The target is a DUF3887 domain-containing protein from a Tissierellia bacterium.

Target sequence: MRVILLLVLVIFTSCATQNPQNMCMEVVENYYDSLITQDLETQMDILEPFGLDKDSYRDVFLSHVLGGELHEIKIEHEDELLIMVKLDFTLNLDEEFTDNVSFHSGENRIQRYFSFFKGEDYRLKEILNKAIY

Starting minibinder: SLDELLEEAEELYDEAMELAEDNEKAKKFITNHRALLDEELEEAKESGVNFEEVAKEYVRGFINFLRLMIGYLESQ

Structure prediction before any mutation:
Amino acid sequence: MRVILLLVLVIFTSCATQNPQNMCMEVVENYYDSLITQDLETQMDILEPFGLDKDSYRDVFLSHVLGGELHEIKIEHEDELLIMVKLDFTLNLDEEFTDNVSFHSGENRIQRYFSFFKGEDYRLKEILNKAIY
Amino acid sequence: SLDELLEEAEELYDEAMELAEDNEKAKKFITNHRALLDEELEEAKESGVNFEEVAKEYVRGFINFLRLMIGYLESQ
């Protein structure tokens, strides 16, 4: 299933990120950390180009996050077009969360593939549920 | 409407594939995304309720990918 996330402006930000792979890995790590801590501002910064309504995103999804467990972040693939980062994690949603195609209330084991396009200054452009390259 | 989005997707797909004519990597990348969309739409049909809204979101995602690819290919 394709995560309904569209174009994202990638924050080219960390002075600790010396190369594109580390920069992309850091974005995905920040995505995970802000998700499990309900950091709405960071989530919205990373996901801004997807046109999400901040209040709806908070109320429908983020506020229901109880926590999670990180299993793996790694570079899944790199070629002349993109860097792809795999995120494998457990996400726990409270019983009031309304199930959708991506998540259900309770415990979710989730794999997501973040594609950063080299021609777009390594901006995050896609989040997919399978590796497409 | 879903029909309008699908028509837009087909037009953009044809444009992207034409631009990628001599670029095997780009063609494969585009066709892999088309295959993903087809799989997503079949899954949405099987899941039942909310098909049209779910399908529209999947098709919008594919359209945005195609616009990205067209921009990239035109810049080459």
């Amino acid at each position: 299933m394709r995560v309904i996330l569209l174009l994202v402006l990638v924050i080219f930000t960390s002075c600790a990120t010396q190369n594109p792979q580390n920069m992309c890995m850091e974005v995905v790590e920040n995505y995970y950390d802000s998700l499990i801590t309900q950091d709405l501002e960071t989530q919205m910064d990373i996901l801004e180009p997807f046109g999400l309504d901040k209040d709806s995103y908070r109320d429908v999804f983020l506020s229901h996050v109880l926590g999670g467990e990180l299993h793996e972040i790694k570079i899944e693939h790199e070629d002349e077009l993109l860097i792809m980062v795999k995120l494998d994690f457990t996400l726990n949603l409270d019983e009031e969360f309304t199930d959708n195609v991506s998540f259900h209330s309770g415990e979710n084991r989730i794999q997501r593939y973040f594609s950063f396009f080299k021609g777009e200054d390594y901006r995050l452009k896609e989040i997919l549920n399978k590796a497409i390259y | 409407s879903l029909d309008e989005l699908l028509e837009e997707a087909e037009e953009l797909y044809d444009e992207a594939m034409e631009l990628a004519e001599d670029n095997e990597k780009a063609k494969k990348f585009i066709t892999n995304h088309r295959a993903l969309l087809d799989e997503e739409l079949e899954e949405a049909k099987e899941s039942g309720v909310n098909f049209e809204e779910v399908a529209k979101e999947y098709v919008r995602g594919f359209i945005n990918f195609l616009r990205l690819m067209i921009g990239y290919l035109e810049s080459q």

All structures and binding changes described here come from a model's predictions, not from measurements.

## Round 1: positions 29 and 58

What happens when the binder takes F29A and Y58F together? The pair is predicted to be damaging. In the starting design, Phe29 on helix 2 lies against the target's Leu81, Leu82, Phe117, Ile132 and Tyr133, while Tyr58 on helix 3 only grazes the target's Val101. The mutant cannot be placed reliably. Stripping a ring from a hydrophobic patch is the likelier cause, though neither mutation is isolated.

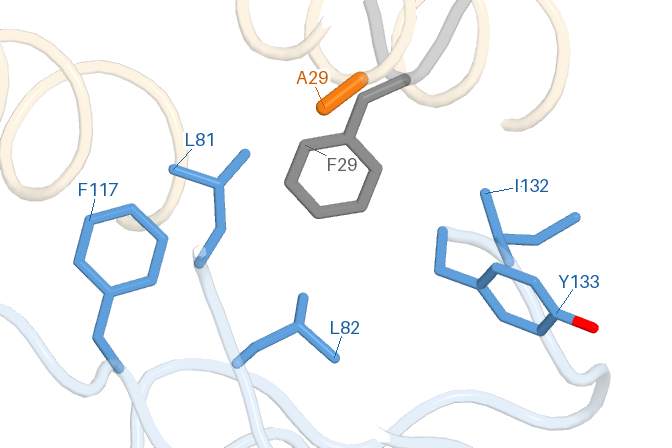
F29A beside target Leu81, Leu82, Phe117, Ile132 and Tyr133, with the old side chain gray, the new one orange and the target's residues blue. In every panel, a dashed line is a polar contact in that particular model; the text follows the consensus of the predictions, so the two can differ.

## Round 2: position 32

How does N32D, on helix 2, fare? It comes out ahead in the prediction and becomes the running best. Asn32 hydrogen-bonds to the backbone of the target's Tyr133, whereas Asp32 merely brushes Ile132. The binder's Lys25 gains a salt bridge to the target's Glu80, but other packing is lost, so the contacts do not clearly explain the gain.

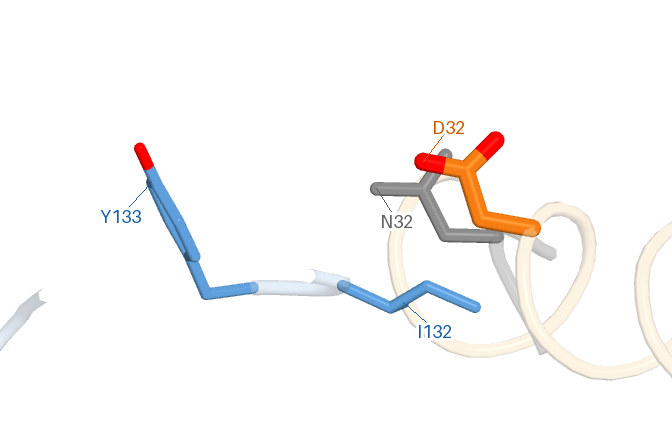
N32D with target Ile132 and Tyr133.

## Round 3: positions 25 and 29

What do K25I and F29L do on helix 2? They give a far poorer predicted binder. Isoleucine cannot keep Lys25's salt bridges to the target's Asp79 and Glu80, and leucine offers the hydrophobic patch less surface than Phe29. Either loss may contribute, and the model finds no trustworthy arrangement of the complex.

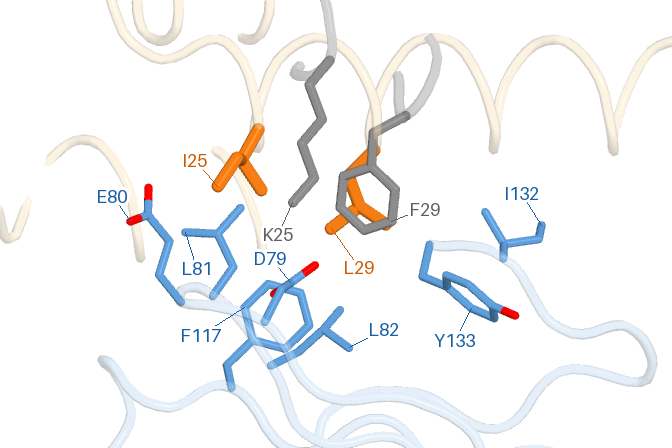
K25I and F29L near target Asp79, Glu80, Leu81, Ile132 and Tyr133.

## Round 4: position 57

Does E57F, on helix 3, help? It is disfavored by the calculation. Glu57 has no consistent partner, and the new ring meets the target's Phe50 and Leu52, a sensible hydrophobic match. Other contacts form around the target's Val101 and Ser102, but the binder's Lys25 loses its salt bridges and Phe29 leaves the target's Leu82. Here the trade apparently does not pay.

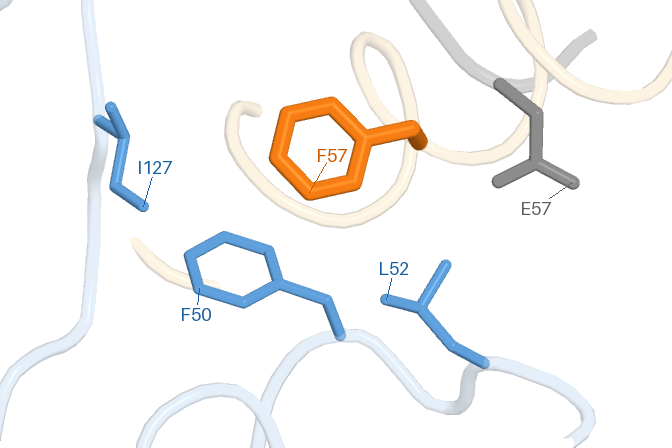
E57F with target Phe50, Leu52 and Ile127.

## Round 5: positions 33, 36, 54 and 72

What about H33Q, L36Y, V54I and Y72Q at once? The set is predicted to be strongly deleterious. In the running best, His33 hydrogen-bonds to the target's Glu126, Leu36 rests on Leu128, Lys130 and Ile132, Val54 skims Val101, and Tyr72 covers Leu81. The mutant has no dependable binding geometry. A disrupted hydrogen bond or a crowding tyrosine could be responsible, but the blame cannot be divided.

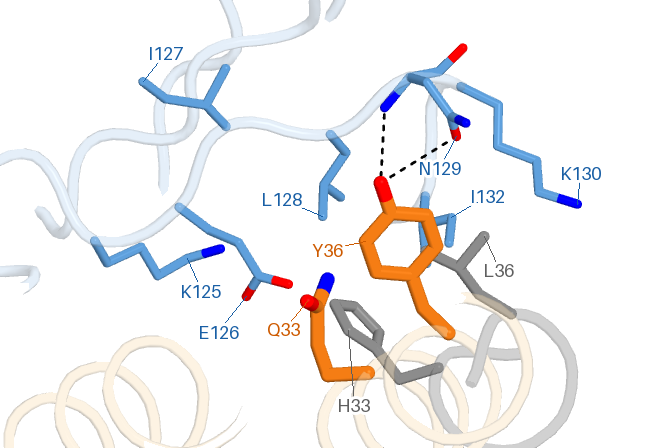
H33Q and L36Y near target Glu126, Leu128, Lys130 and Ile132.

## Round 6: position 29

What does F29L do alone? It comes out behind in the prediction. Leu29 keeps the target's Leu82, Ile132 and Tyr133 but misses Leu81, suggesting that the ring spans this patch better. The setback is smaller than in round 3, so K25I probably added to that one.

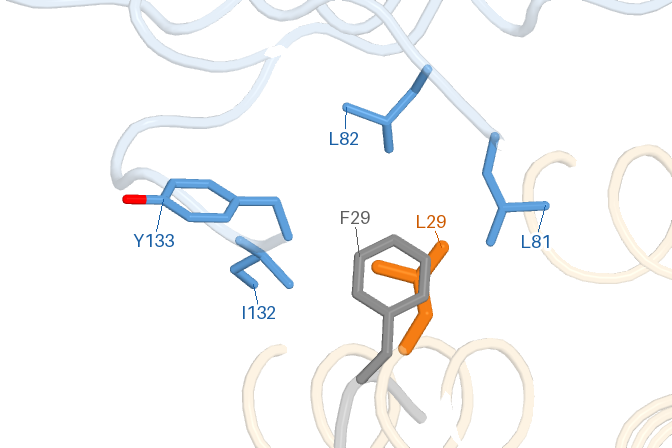
F29L with target Leu81, Leu82, Ile132 and Tyr133.

## Round 7: position 68

Does L68V, on helix 3, matter? It is predicted to be neutral, and the running best stands. Valine reaches the same target residues as leucine, namely Phe117, Glu120 and Lys125, so the shorter hydrophobic side chain seems sufficient.

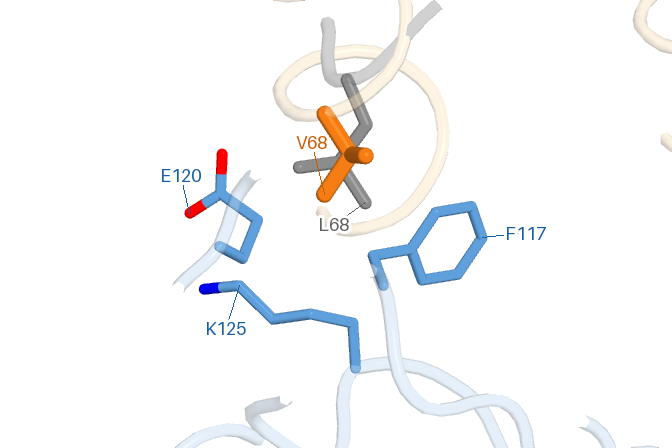
L68V with target Phe117, Glu120 and Lys125.

## Round 8: positions 37, 49, 57 and 68

What if L37Y and V49K join E57F and L68V? The combination is predicted to be highly advantageous and becomes the running best. Phe57 again meets the target's Phe50 and Leu52, and Val68 keeps leucine's partners. Lys49, in a loop, lightly touches the target's Thr98, while position 37 on helix 2 still has no regular contact. Elsewhere, binder Glu43 meets target Val101, Tyr58 hydrogen-bonds to Ser102, and Arg60 leans on Phe50.

Lys25 loses its salt bridges, just as in round 4, so they appear dispensable here. Since neither E57F nor L68V helps alone, the gain seems to depend on the combination or on the other mutations, in a way the contacts leave unclear.

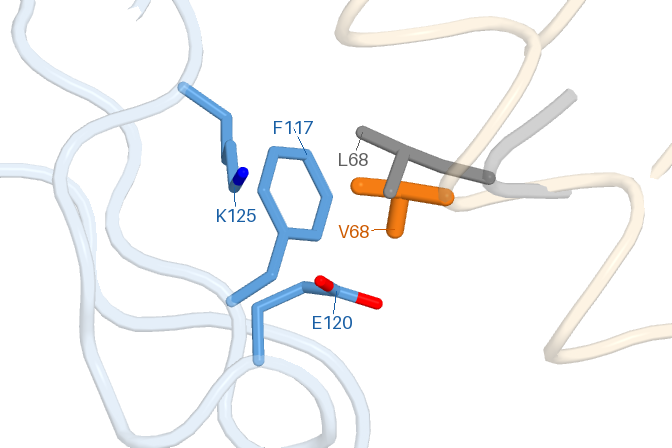
L68V with target Phe117, Glu120 and Lys125.

## Round 9: positions 36 and 43

How do L36N and E43D, both on helix 2, fare? They are predicted to be tolerated, with no gain, and are not kept. Asn36 gives up the target's Leu128 but retains Lys130 and Ile132, and Asp43 touches Val101 as glutamate does. A new salt bridge from binder Glu39 to target Lys130 may offset the lost packing.

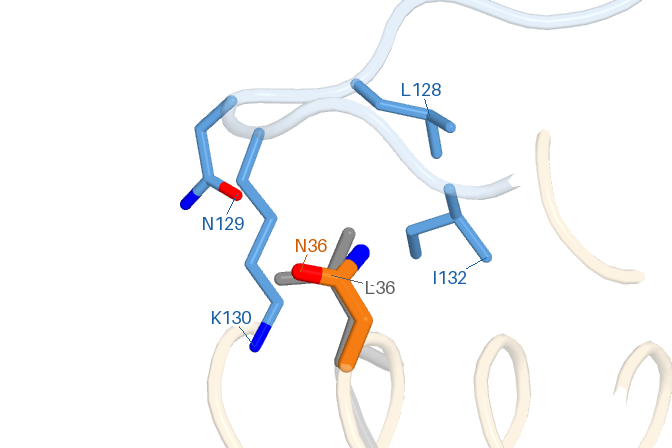
L36N with target Leu128, Lys130 and Ile132.

## Round 10: positions 36 and 53

And if L36N is paired with E53M? This is a better predicted binder, and both mutations enter the running best. Asn36 behaves as before, and the Glu39 salt bridge reappears. On helix 3, Glu53 hardly reaches the target's Ser56, whereas Met53 settles against Ser56 and Val60. A flexible nonpolar chain suits that valine, and comparison with round 9 points toward methionine, although E53M is never tested alone.

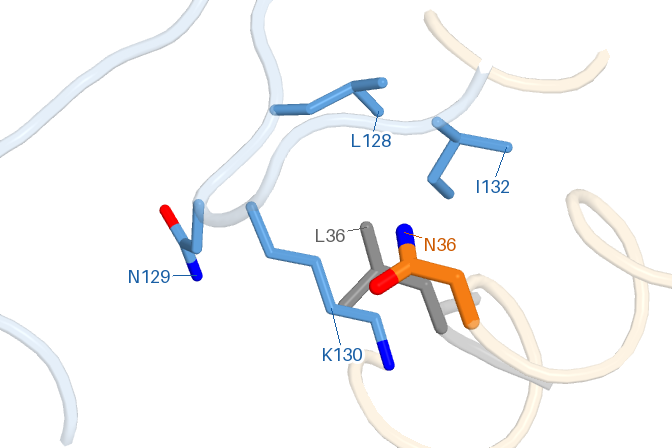
L36N with target Leu128, Lys130 and Ile132.

## Round 11: positions 29, 43, 53 and 60

What follows from F29Y, E43K, M53G and R60L? The calculation strongly disfavors them. Tyr29 keeps phenylalanine's partners, but Lys43 nearly leaves the target's Val101, Leu60 on helix 3 nearly leaves Phe50, and Gly53 loses Ser56 and Val60. Glycine also tends to destabilize helices. Thinner packing at these sites is a plausible cause, with no single mutation proven responsible.

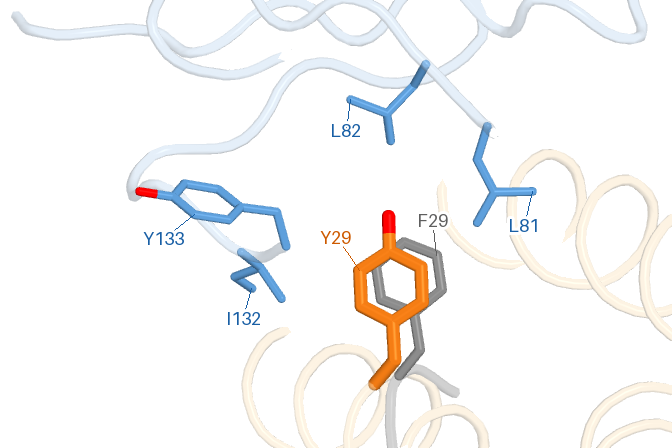
F29Y with target Leu81, Leu82, Ile132 and Tyr133.

## Round 12: positions 29 and 43

How does F29L behave alongside E43A? The pair comes out level in the prediction and is not adopted. Leu29 again misses the target's Leu81 while holding Ile132 and Tyr133, and Ala43 still touches Val101. Unlike in round 6, no penalty shows, perhaps because the interface now has more support elsewhere or because alanine compensates.

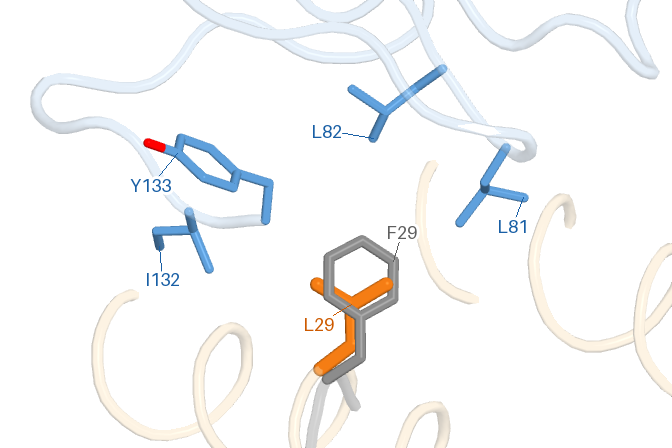
F29L with target Leu81, Leu82, Ile132 and Tyr133.

## Round 13: positions 54 and 72

What do V54H and Y72E do on helix 3? They are predicted to be neutral, leaving the running best unchanged. His54 trades valine's faint contact with the target's Val101 for packing and a hydrogen bond with Asn100. Glu72 still lies against the target's Leu81, presumably through its methylene groups. Either both changes matter little or they cancel.

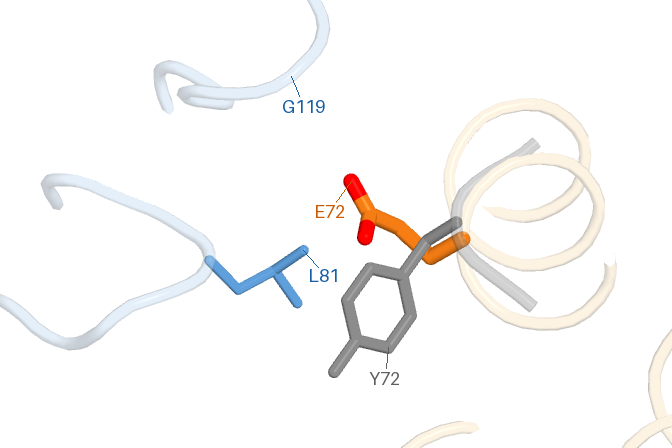
Y72E with target Leu81 and Gly119.

## Round 14: positions 29, 39, 43 and 65

What comes of F29M, E39A, E43P and F65L? Together they are predicted to be tolerated, but are not carried forward. Met29 keeps the target's Leu81 and exchanges Ile132 and Tyr133 for Phe117. Ala39 loses the salt bridge to Lys130, and Pro43 stays on Val101. On helix 3, Leu65 retains the target's Glu126 and adds Phe117. Sizeable hydrophobic replacements seem able to maintain the interface, even without that bridge.

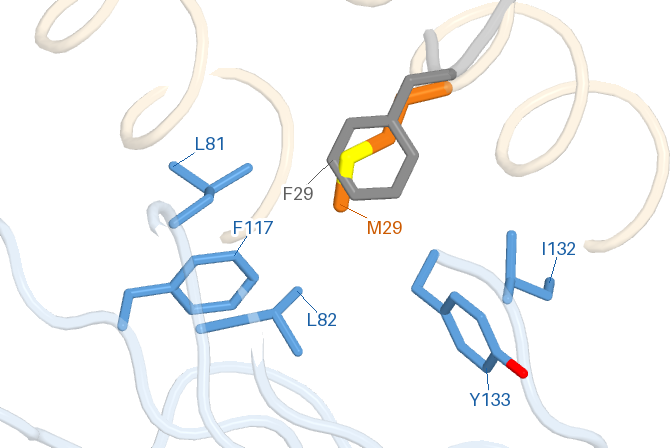
F29M with target Leu81, Phe117, Ile132 and Tyr133.

## Round 15: positions 29, 36, 39 and 65

And what of F29L, N36T, E39D and F65A? This variant falls far behind in the prediction. Leu29 holds only the target's Tyr133, and Ala65 scarcely reaches Phe117 and Glu126. Thr36 keeps asparagine's partners, while Asp39 loses Lys130. Round 14 also lacks that salt bridge, so shrinking positions 29 and 65 together is the more likely explanation.

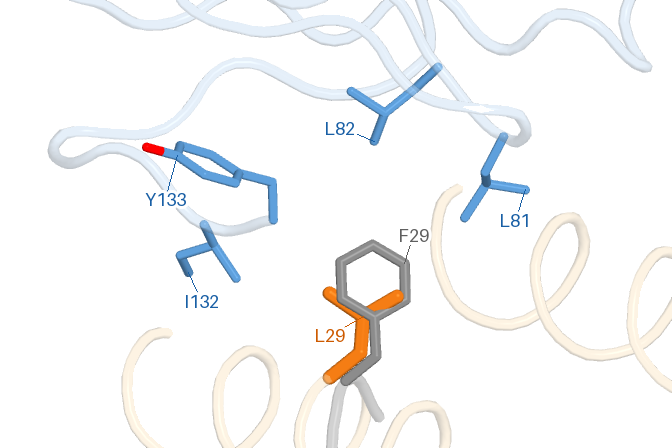
F29L with target Leu81, Leu82, Ile132 and Tyr133.

## Round 16: position 60

Does R60N change anything? It is predicted to be neutral and is not kept. Asn60 stays against the target's Phe50 and adds a hydrogen bond to its backbone. Arginine's charge thus seems unnecessary, and the extra bond brings no evident benefit.

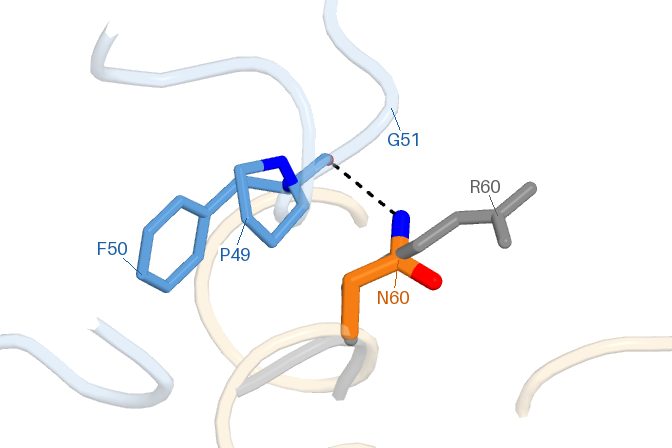
R60N with target Pro49, Phe50 and Gly51.

## What this target wants

The best design overall is that of round 10, a far better predicted binder than the start, with a confidently modelled interface. It carries N32D, L36N, L37Y, V49K, E53M, E57F and L68V.

Final sequence: SLDELLEEAEELYDEAMELAEDNEKAKKFITDHRANYDEELEEAKESGKNFEMVAKFYVRGFINFLRVMIGYLESQ

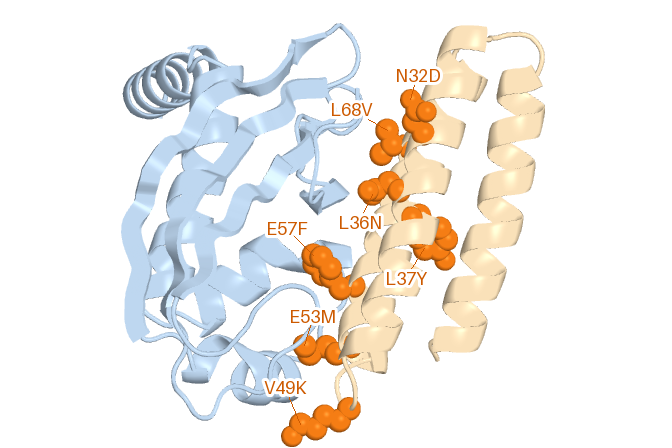
The whole final complex, with the target pale blue, the binder pale orange and the side chains that differ from the start as orange spheres.

On binder helix 2, the predictions favor a large hydrophobic residue at 29, facing the target's Leu81, Ile132 and Tyr133. Phenylalanine is the safest, with leucine or methionine tolerated in some combinations. Aspartate is preferred to asparagine at 32. His33 hydrogen-bonds to the target's Glu126, and Asn36 accompanies a helpful-looking but dispensable bridge from Glu39 to the target's Lys130. Position 43 accepts varied side chains beside the target's Val101.

On helix 3, they favor Met53 against the target's Ser56 and Val60, and Phe57 against Phe50, Leu52 and Ile127, though that ring succeeds only in the company of Tyr37, Lys49 and Val68. Tyr58 and Asn64 supply hydrogen bonds, to the target's Ser102 and to the backbone of Pro49 and Lys125 respectively. Position 60 takes arginine or asparagine, 65 phenylalanine or leucine, and 68 valine or leucine.

The calculations argue against combinations that strip side chains to alanine or glycine at 29, 53 or 65, and against the set containing Gln33 and Tyr36. Above all, they favor hydrophobic coverage spread along both helices, while an added hydrogen bond is no guarantee of improvement.